Engineer: The site on this GntR-family transcriptional regulator from Actinomycetes mixes nonpolar side chains with several arginines and stretches of loop backbone. How does a small helical binder cover the greasy parts without stranding the polar ones?

The target is MAERPGTAGAKVAARQRRPRAGSGESLGDQAYAHIRGAILQGRYRPNQRLPEDELATELSSSRTPVRVALMRLVDQGLVIRERQGWVVREHTPDEIREIYEVRCALESMATGLAAVRATDEQLATIAAFYDGDIEEFVSRPRAELGRMNRDFHHTIVQASGNGRLLGEWLRNRDFGITYNMAVLFTRDEVVTCVEGHWRIVEALSRRDRAEAERQARIHVEDVQAASSRRLDDLQAAGGLYQA

The starting minibinder is MSKEEKKEIFKNLQQDLEPAMKSEDPDLSEKGKKLYEELEKAYEDYEENGDPKEFYTVMQKVVYLLFQ

This is the structural model for those sequences.
Amino acid sequence: MAERPGTAGAKVAARQRRPRAGSGESLGDQAYAHIRGAILQGRYRPNQRLPEDELATELSSSRTPVRVALMRLVDQGLVIRERQGWVVREHTPDEIREIYEVRCALESMATGLAAVRATDEQLATIAAFYDGDIEEFVSRPRAELGRMNRDFHHTIVQASGNGRLLGEWLRNRDFGITYNMAVLFTRDEVVTCVEGHWRIVEALSRRDRAEAERQARIHVEDVQAASSRRLDDLQAAGGLYQA
Amino acid sequence: MSKEEKKEIFKNLQQDLEPAMKSEDPDLSEKGKKLYEELEKAYEDYEENGDPKEFYTVMQKVVYLLFQ
């Protein structure tokens, strides 16, 4: 079997100038990216205060765009607004379970809809993500596998033909936590995930709505189990947020 | 996390960092090399002293660098 040309690697990040106020990207957008990154890097731990003045200084801005960004992070579930400022949210195990349950509902419905609504071209694109032998995938860098998984499901949800479902899926994805954990998966966990993707693709190729829904549900449940093991390890080490 | 899982995750993180270290983007390459050194030190300390805290902190930094 001839080896397929790999997907062209994501272009190295372009040399983009940082936008300034009034030049396109708002200062609020820049602050959002900065603060979100700091939280995800572990600079601010769960339940730690986010200092408006320090953040504004780092961004060479006033506190206004910082507050706008922090409100977006509250809406995204990463930050809690309190009387005396802002605190990095600590997700409880119950909240994480609820996030996975919502993901499961959205992805299983979307995958079922894609089975009946996707064009043949869309199905070919979806199938191409995991076309290969198991060893080809388990040998890849975990970060690459994580991005592939995100793009695979995003492509399926787009192919569902339901724009409202896509919107809710994107909102639930913005909690961030459920798609970052693949970097930490063991070989066996990767095998389980890849095999789940193959079963989804097979159901899609047969346009079997019920089986596509079922396989998507099983896949999310497998991802949840693997992610929960890694989250337990990280929380034992200090309650790391969105790791 | 079992000792075997910890070792596997450490090796996987090293593998994940190699493309960043070899990137033509000097910012990404510098960050990748720095994290590779931090990761090695944190893993050695974890193996020697049994304190996982720095190892998990570096893992989080690697995830952030590479997943975005």

Analyst: It approaches mainly with its first and third helices. However plausible they seem, the structures and binding effects here are all predictions, not measurements.

Engineer: Binder M1 lies against target D233 and hydrogen-bonds to it through the backbone. What does M1L do?

Analyst: It scores level with the starting design, which remains the current lead. L1 rests against target R230 and D233, while the pose shifts and binder E5 loses its salt bridge to R230. Leucine seems an adequate nonpolar substitute.

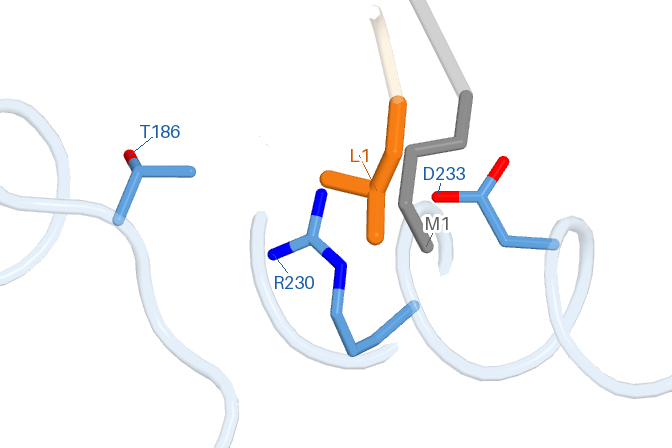
M1L beside target T186, R230 and D233, with the old side chain gray, the new one orange and target residues blue. Only one of the repeated predictions is pictured each time, with dashes for its possible hydrogen bonds; the text counts only contacts that most of the models share.

Engineer: In helix 3, Q60 only grazes target L40, Q41, G42, L240 and Y241. How about Q60L?

Analyst: That is predicted to improve binding, and it becomes the current lead. L60 settles against target L240, probably a better partner for leucine than for an amide. The pose also shifts, and binder E5 loses its salt bridge.

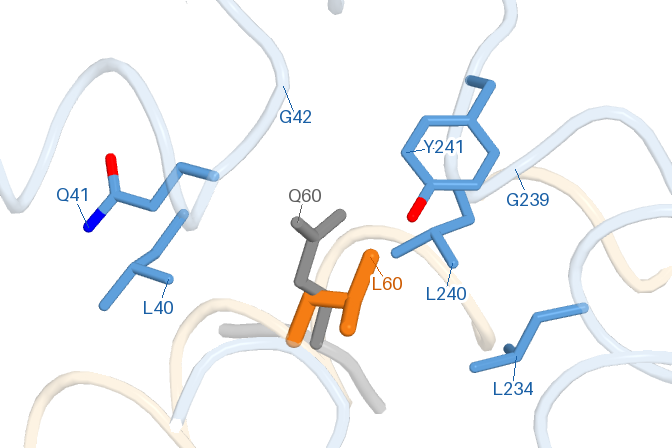
Q60L with target Q41, L234, L240 and Y241.

Engineer: What if M1N puts an amide at the contact with target D233?

Analyst: The design scores below the current lead. N1 finds no lasting contact, and losing the hold on D233 apparently outweighs the return of binder E5's salt bridge.

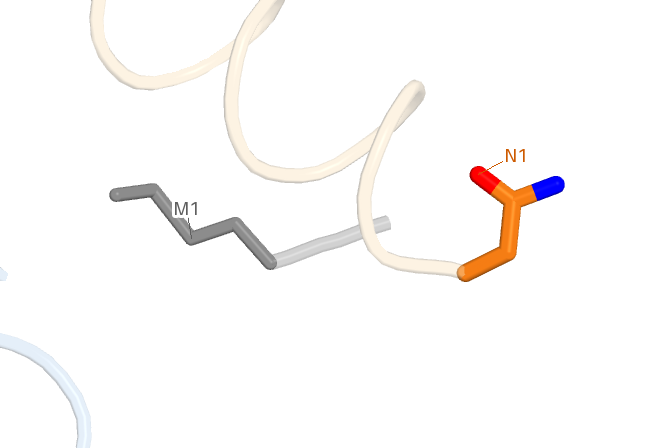
M1N, with the old binder laid onto the new pose and no target residue close enough to draw.

Engineer: D16 touches target P141 and R142 and hydrogen-bonds to the backbone of R142 and A143, while L66 skims target A143 and V183. What about D16L/L66M?

Analyst: It scores far below the current lead, and no reliable binding arrangement emerges. Leucine cannot accept the hydrogen bonds that aspartate does, a plausible cause, though neither edit appears alone.

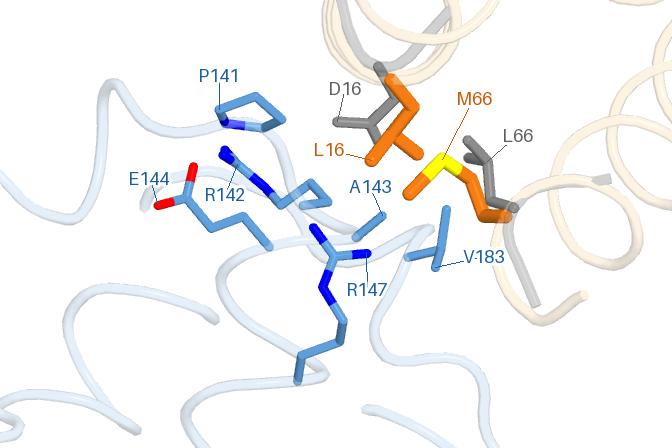
D16L/L66M laid onto the earlier pose, near target P141, R142, A143 and V183.

Engineer: I9, in helix 1, leans on target L184. How does I9N fare?

Analyst: It is predicted to impair binding. N9 still touches L184 and adds a hydrogen bond to its backbone, but that may not repay the cost of stripping water from an amide.

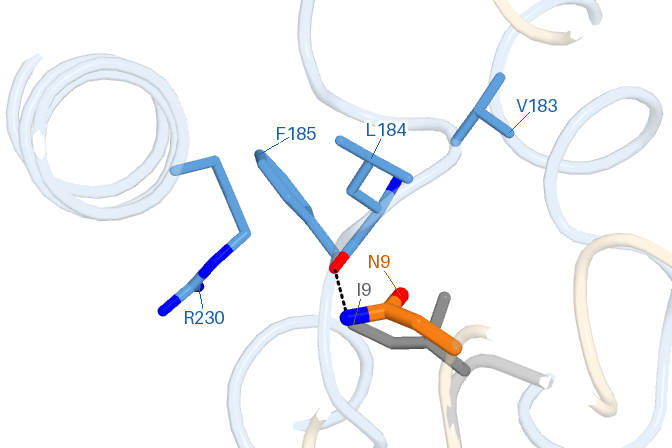
I9N with target V183, L184 and F185.

Engineer: V63 sits against target V183 and L184. And V63P?

Analyst: That design scores below the current lead. P63 keeps V183 but loses L184. Proline also lacks a backbone amide hydrogen, so it may distort helix 3.

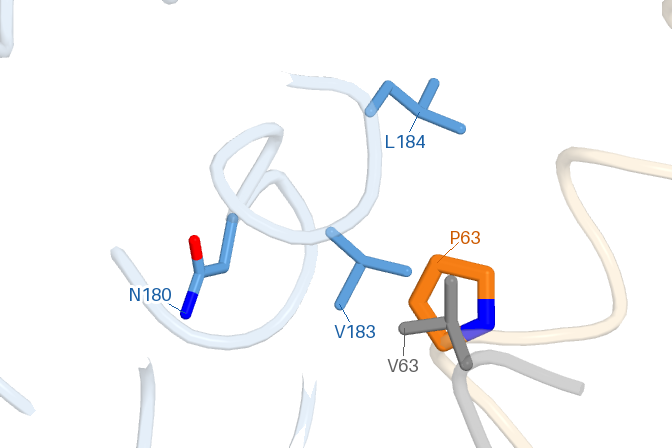
V63P beside target N180, V183 and L184.

Engineer: Consider I9D/Y64W, where I9 contacts target L184 and Y64 only brushes target Q41.

Analyst: The pair is predicted to impair binding severely, leaving the binder's placement uncertain. Burying a charge against L184 could be costly, but the bulky tryptophan may also contribute.

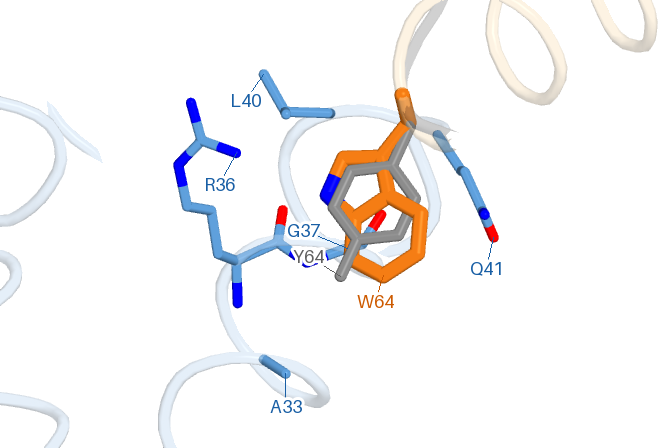
Y64W laid onto the earlier pose, near target G37, L40 and Q41.

Engineer: N12 rests on target R142, and Y56 on target L234 and A237. What comes of N12H/Y56S?

Analyst: It scores below the current lead. H12 gains a hydrogen bond to R142, while S56 hardly reaches its neighbors. Losing the ring's nonpolar coverage is a reasonable explanation, although the two effects cannot be separated.

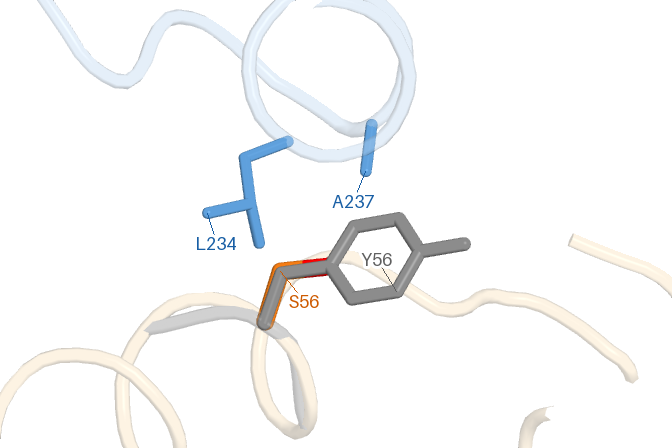
Y56S near target L234 and A237, with the old binder laid onto the new pose.

Engineer: K61 has no consistent partner, and Y64 has that glancing contact with target Q41. What about K61D/Y64F?

Analyst: This scores above the current lead and replaces it, keeping Q60L. D61 forms a salt bridge with target R45, and F64 nestles among target G42, R45, P46, T178 and Y241. Reversing the charge likely suits the arginine, and shedding the hydroxyl may ease burial of the ring. The credit belongs to the pair.

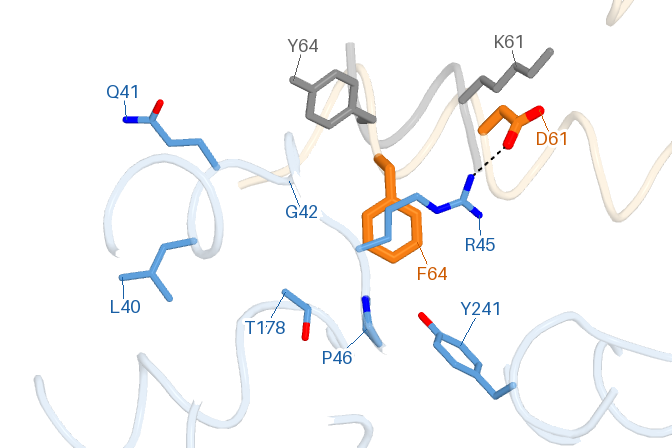
K61D/Y64F with target G42, R45, P46, T178 and Y241.

Engineer: Near the binder's ends, S2 makes no stable contact, while F67 now lies on target Q41, I177 and T178. How does S2T/F67K do?

Analyst: It is predicted to impair binding. T2 stays unengaged, and K67 only skims target L40, Q41 and N180. The lost aromatic packing is the likelier cause, though that edit isn't isolated.

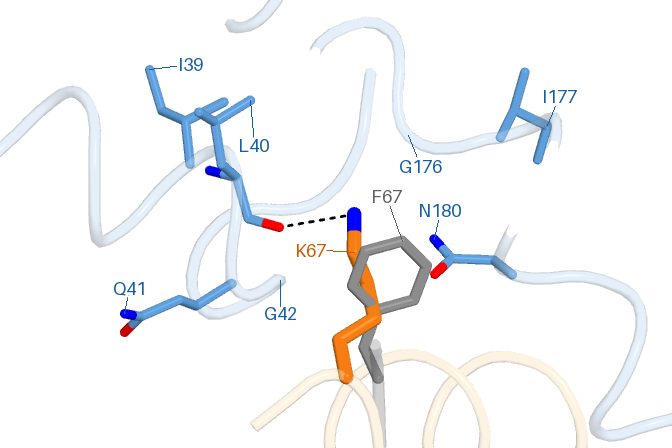
F67K near target L40, Q41, I177 and N180.

Engineer: L60 now contacts target L234 and L240. What happens with L60T?

Analyst: Predicted binding is essentially unchanged, so leucine stays. T60 meets target G239 and L240, while binder V63 loses target V183. Perhaps contact with L240 matters more than side-chain size.

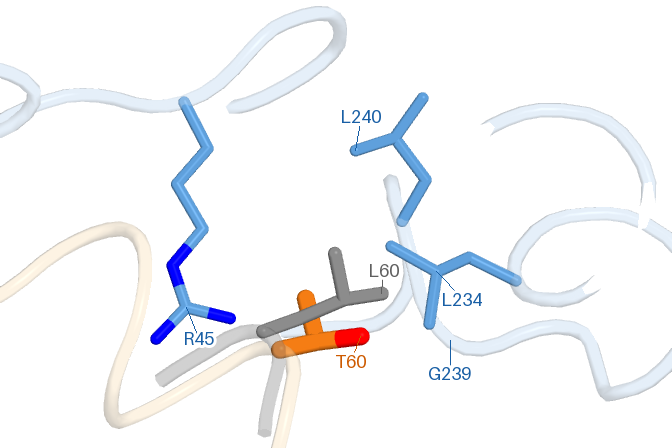
L60T with target L234, G239 and L240.

Engineer: M1 still holds target D233 through packing and a backbone hydrogen bond. What does M1R give?

Analyst: A design that scores below the current lead. Despite the opposite charges, R1 never settles on D233, and binder F64 loses target P46. At a flexible terminus, arginine may prefer water.

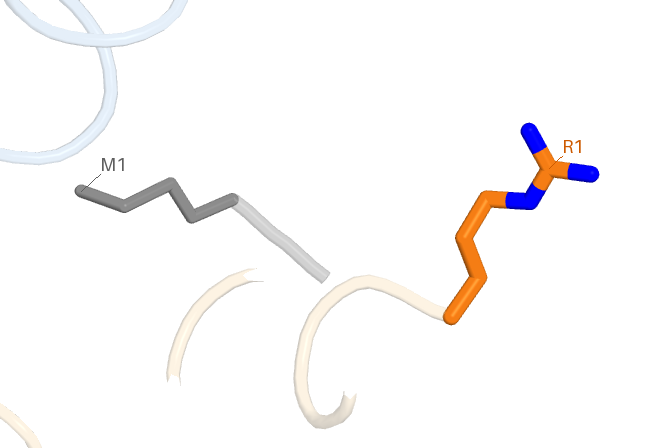
M1R, with the old binder laid onto the new pose and no target residue within drawing range.

Engineer: T57 has no regular partner, and L60 touches target L234 and L240. How about T57I/L60T?

Analyst: It roughly ties with the current lead, and neither edit is kept. I57 just grazes target A237, T60 again meets target G239 and L240, and binder Q68 gains a backbone hydrogen bond with target Q41. Since L60T alone also ties, isoleucine seems to add little.

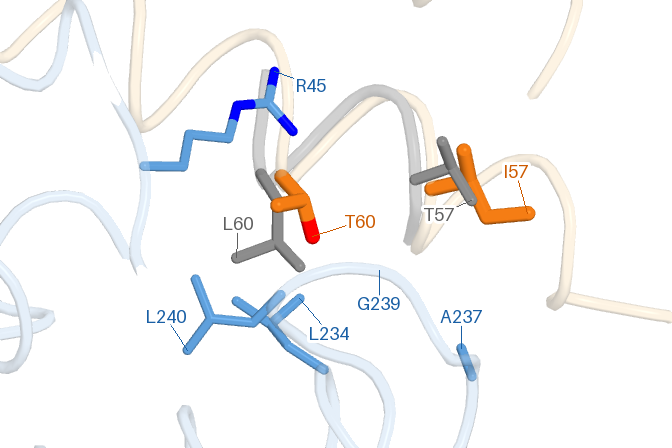
T57I/L60T beside target L234, A237, G239 and L240.

Engineer: M1G/F64M changes both the contact with target D233 and the ring among target G42, R45, P46, T178 and Y241. What follows?

Analyst: The design scores far below the current lead. G1 keeps the backbone hydrogen bond without the packing, and M64 retains only G42. A flexible thioether probably cannot replace the broad ring, though removing the first side chain may hurt too.

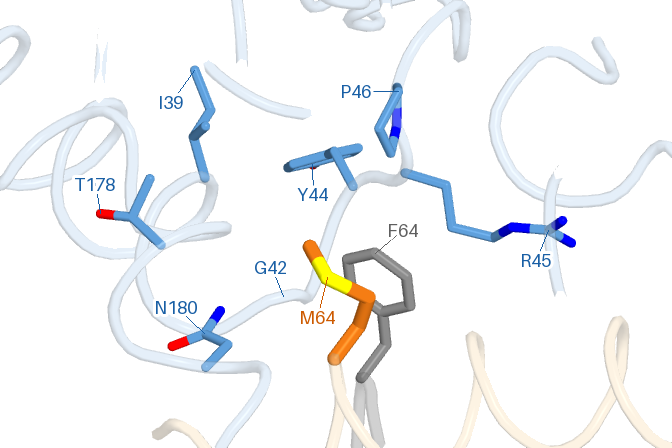
F64M with target G42, R45, P46 and T178.

Engineer: Q15 touches target P141 and hydrogen-bonds to the backbone of target S139. And Q15R?

Analyst: It makes little difference to predicted binding, so glutamine remains. R15 bonds to the backbone of target R140 instead, but sits near the like charge of target R142, which binder N12 stops touching. The gains and losses may cancel.

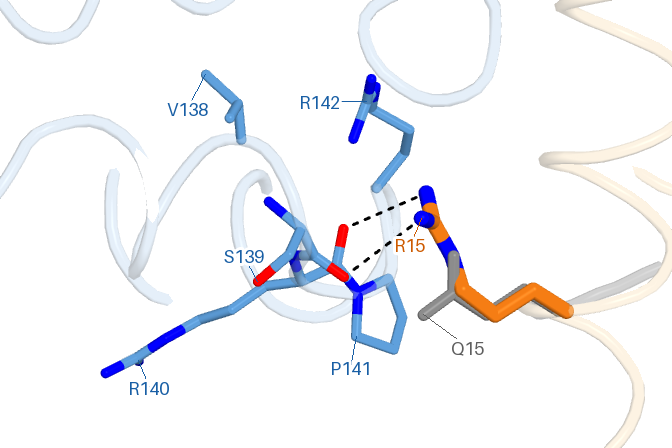
Q15R near target S139, R140, P141 and R142.

Engineer: In the current lead, N12 lies against target R142. What is the effect of N12I?

Analyst: The edit is predicted to impair binding. I12 still lies against R142, so the contacts don't explain it. A polar side chain may simply suit that charged neighbor better.

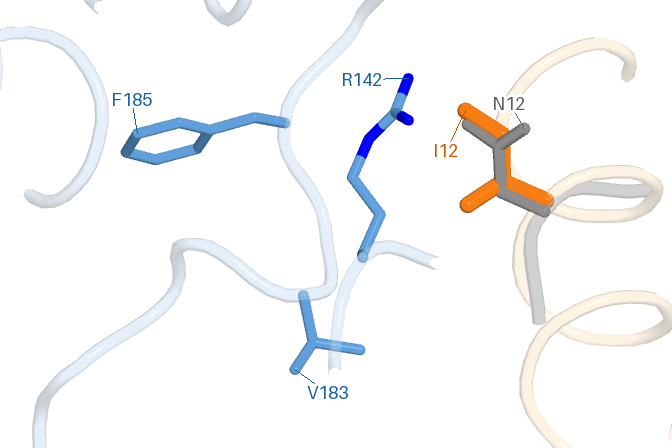
N12I with target R142, V183 and F185.

Engineer: Take I9R/F67M, with I9 on target L184 and F67 on target Q41, I177 and T178.

Analyst: Together they score far below the current lead. R9 touches L184 and bonds to its backbone, but approaches the positive target R230. M67 contacts target G42 and T178. Binder M1 and E5 also lose target D233 and T186, respectively. Repulsion may displace the start of helix 1, and the missing ring may compound that.

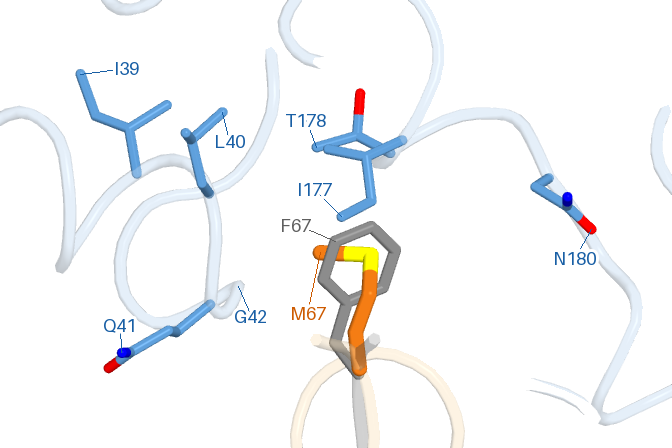
F67M beside target Q41, G42, I177 and T178.

Engineer: Which design is best overall?

Analyst: Q60L/K61D/Y64F, which scores far above the start and has a confidently predicted interface.

Its sequence is MSKEEKKEIFKNLQQDLEPAMKSEDPDLSEKGKKLYEELEKAYEDYEENGDPKEFYTVMLDVVFLLFQ

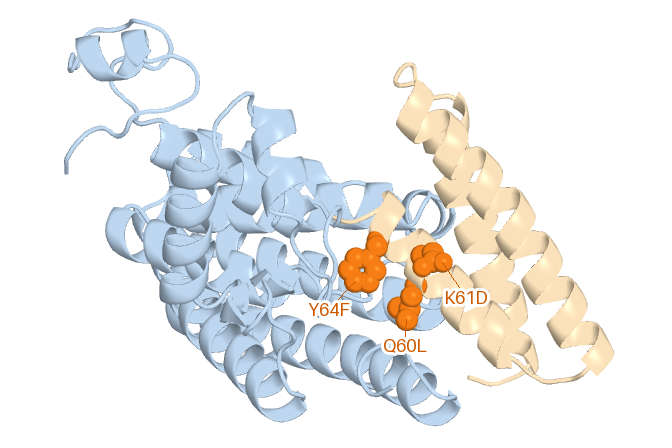
The whole final complex, with the target pale blue, the binder pale orange and the Q60L/K61D/Y64F side chains as orange spheres.

Engineer: So what does this target want from a binder?

Analyst: Along helix 3, the predictions favor nonpolar coverage beside a complementary charge. That means leucine or threonine at binder position 60 against target L240, valine at 63 against target V183 and L184, and aspartate at 61 together with phenylalanine at 64 around target R45. Aromatic rings at 56 and 67 also look useful, though that evidence comes from paired edits.

Toward the binder's other end, they favor methionine or leucine at 1, nonpolar isoleucine at 9 against target L184, asparagine at 12 beside target R142, and probably aspartate at 16 to accept backbone hydrogen bonds. They disfavor proline at 63, trading away the interface rings, and polar or charged side chains at 1 and 9. A new hydrogen bond alone is no assurance of better predicted binding.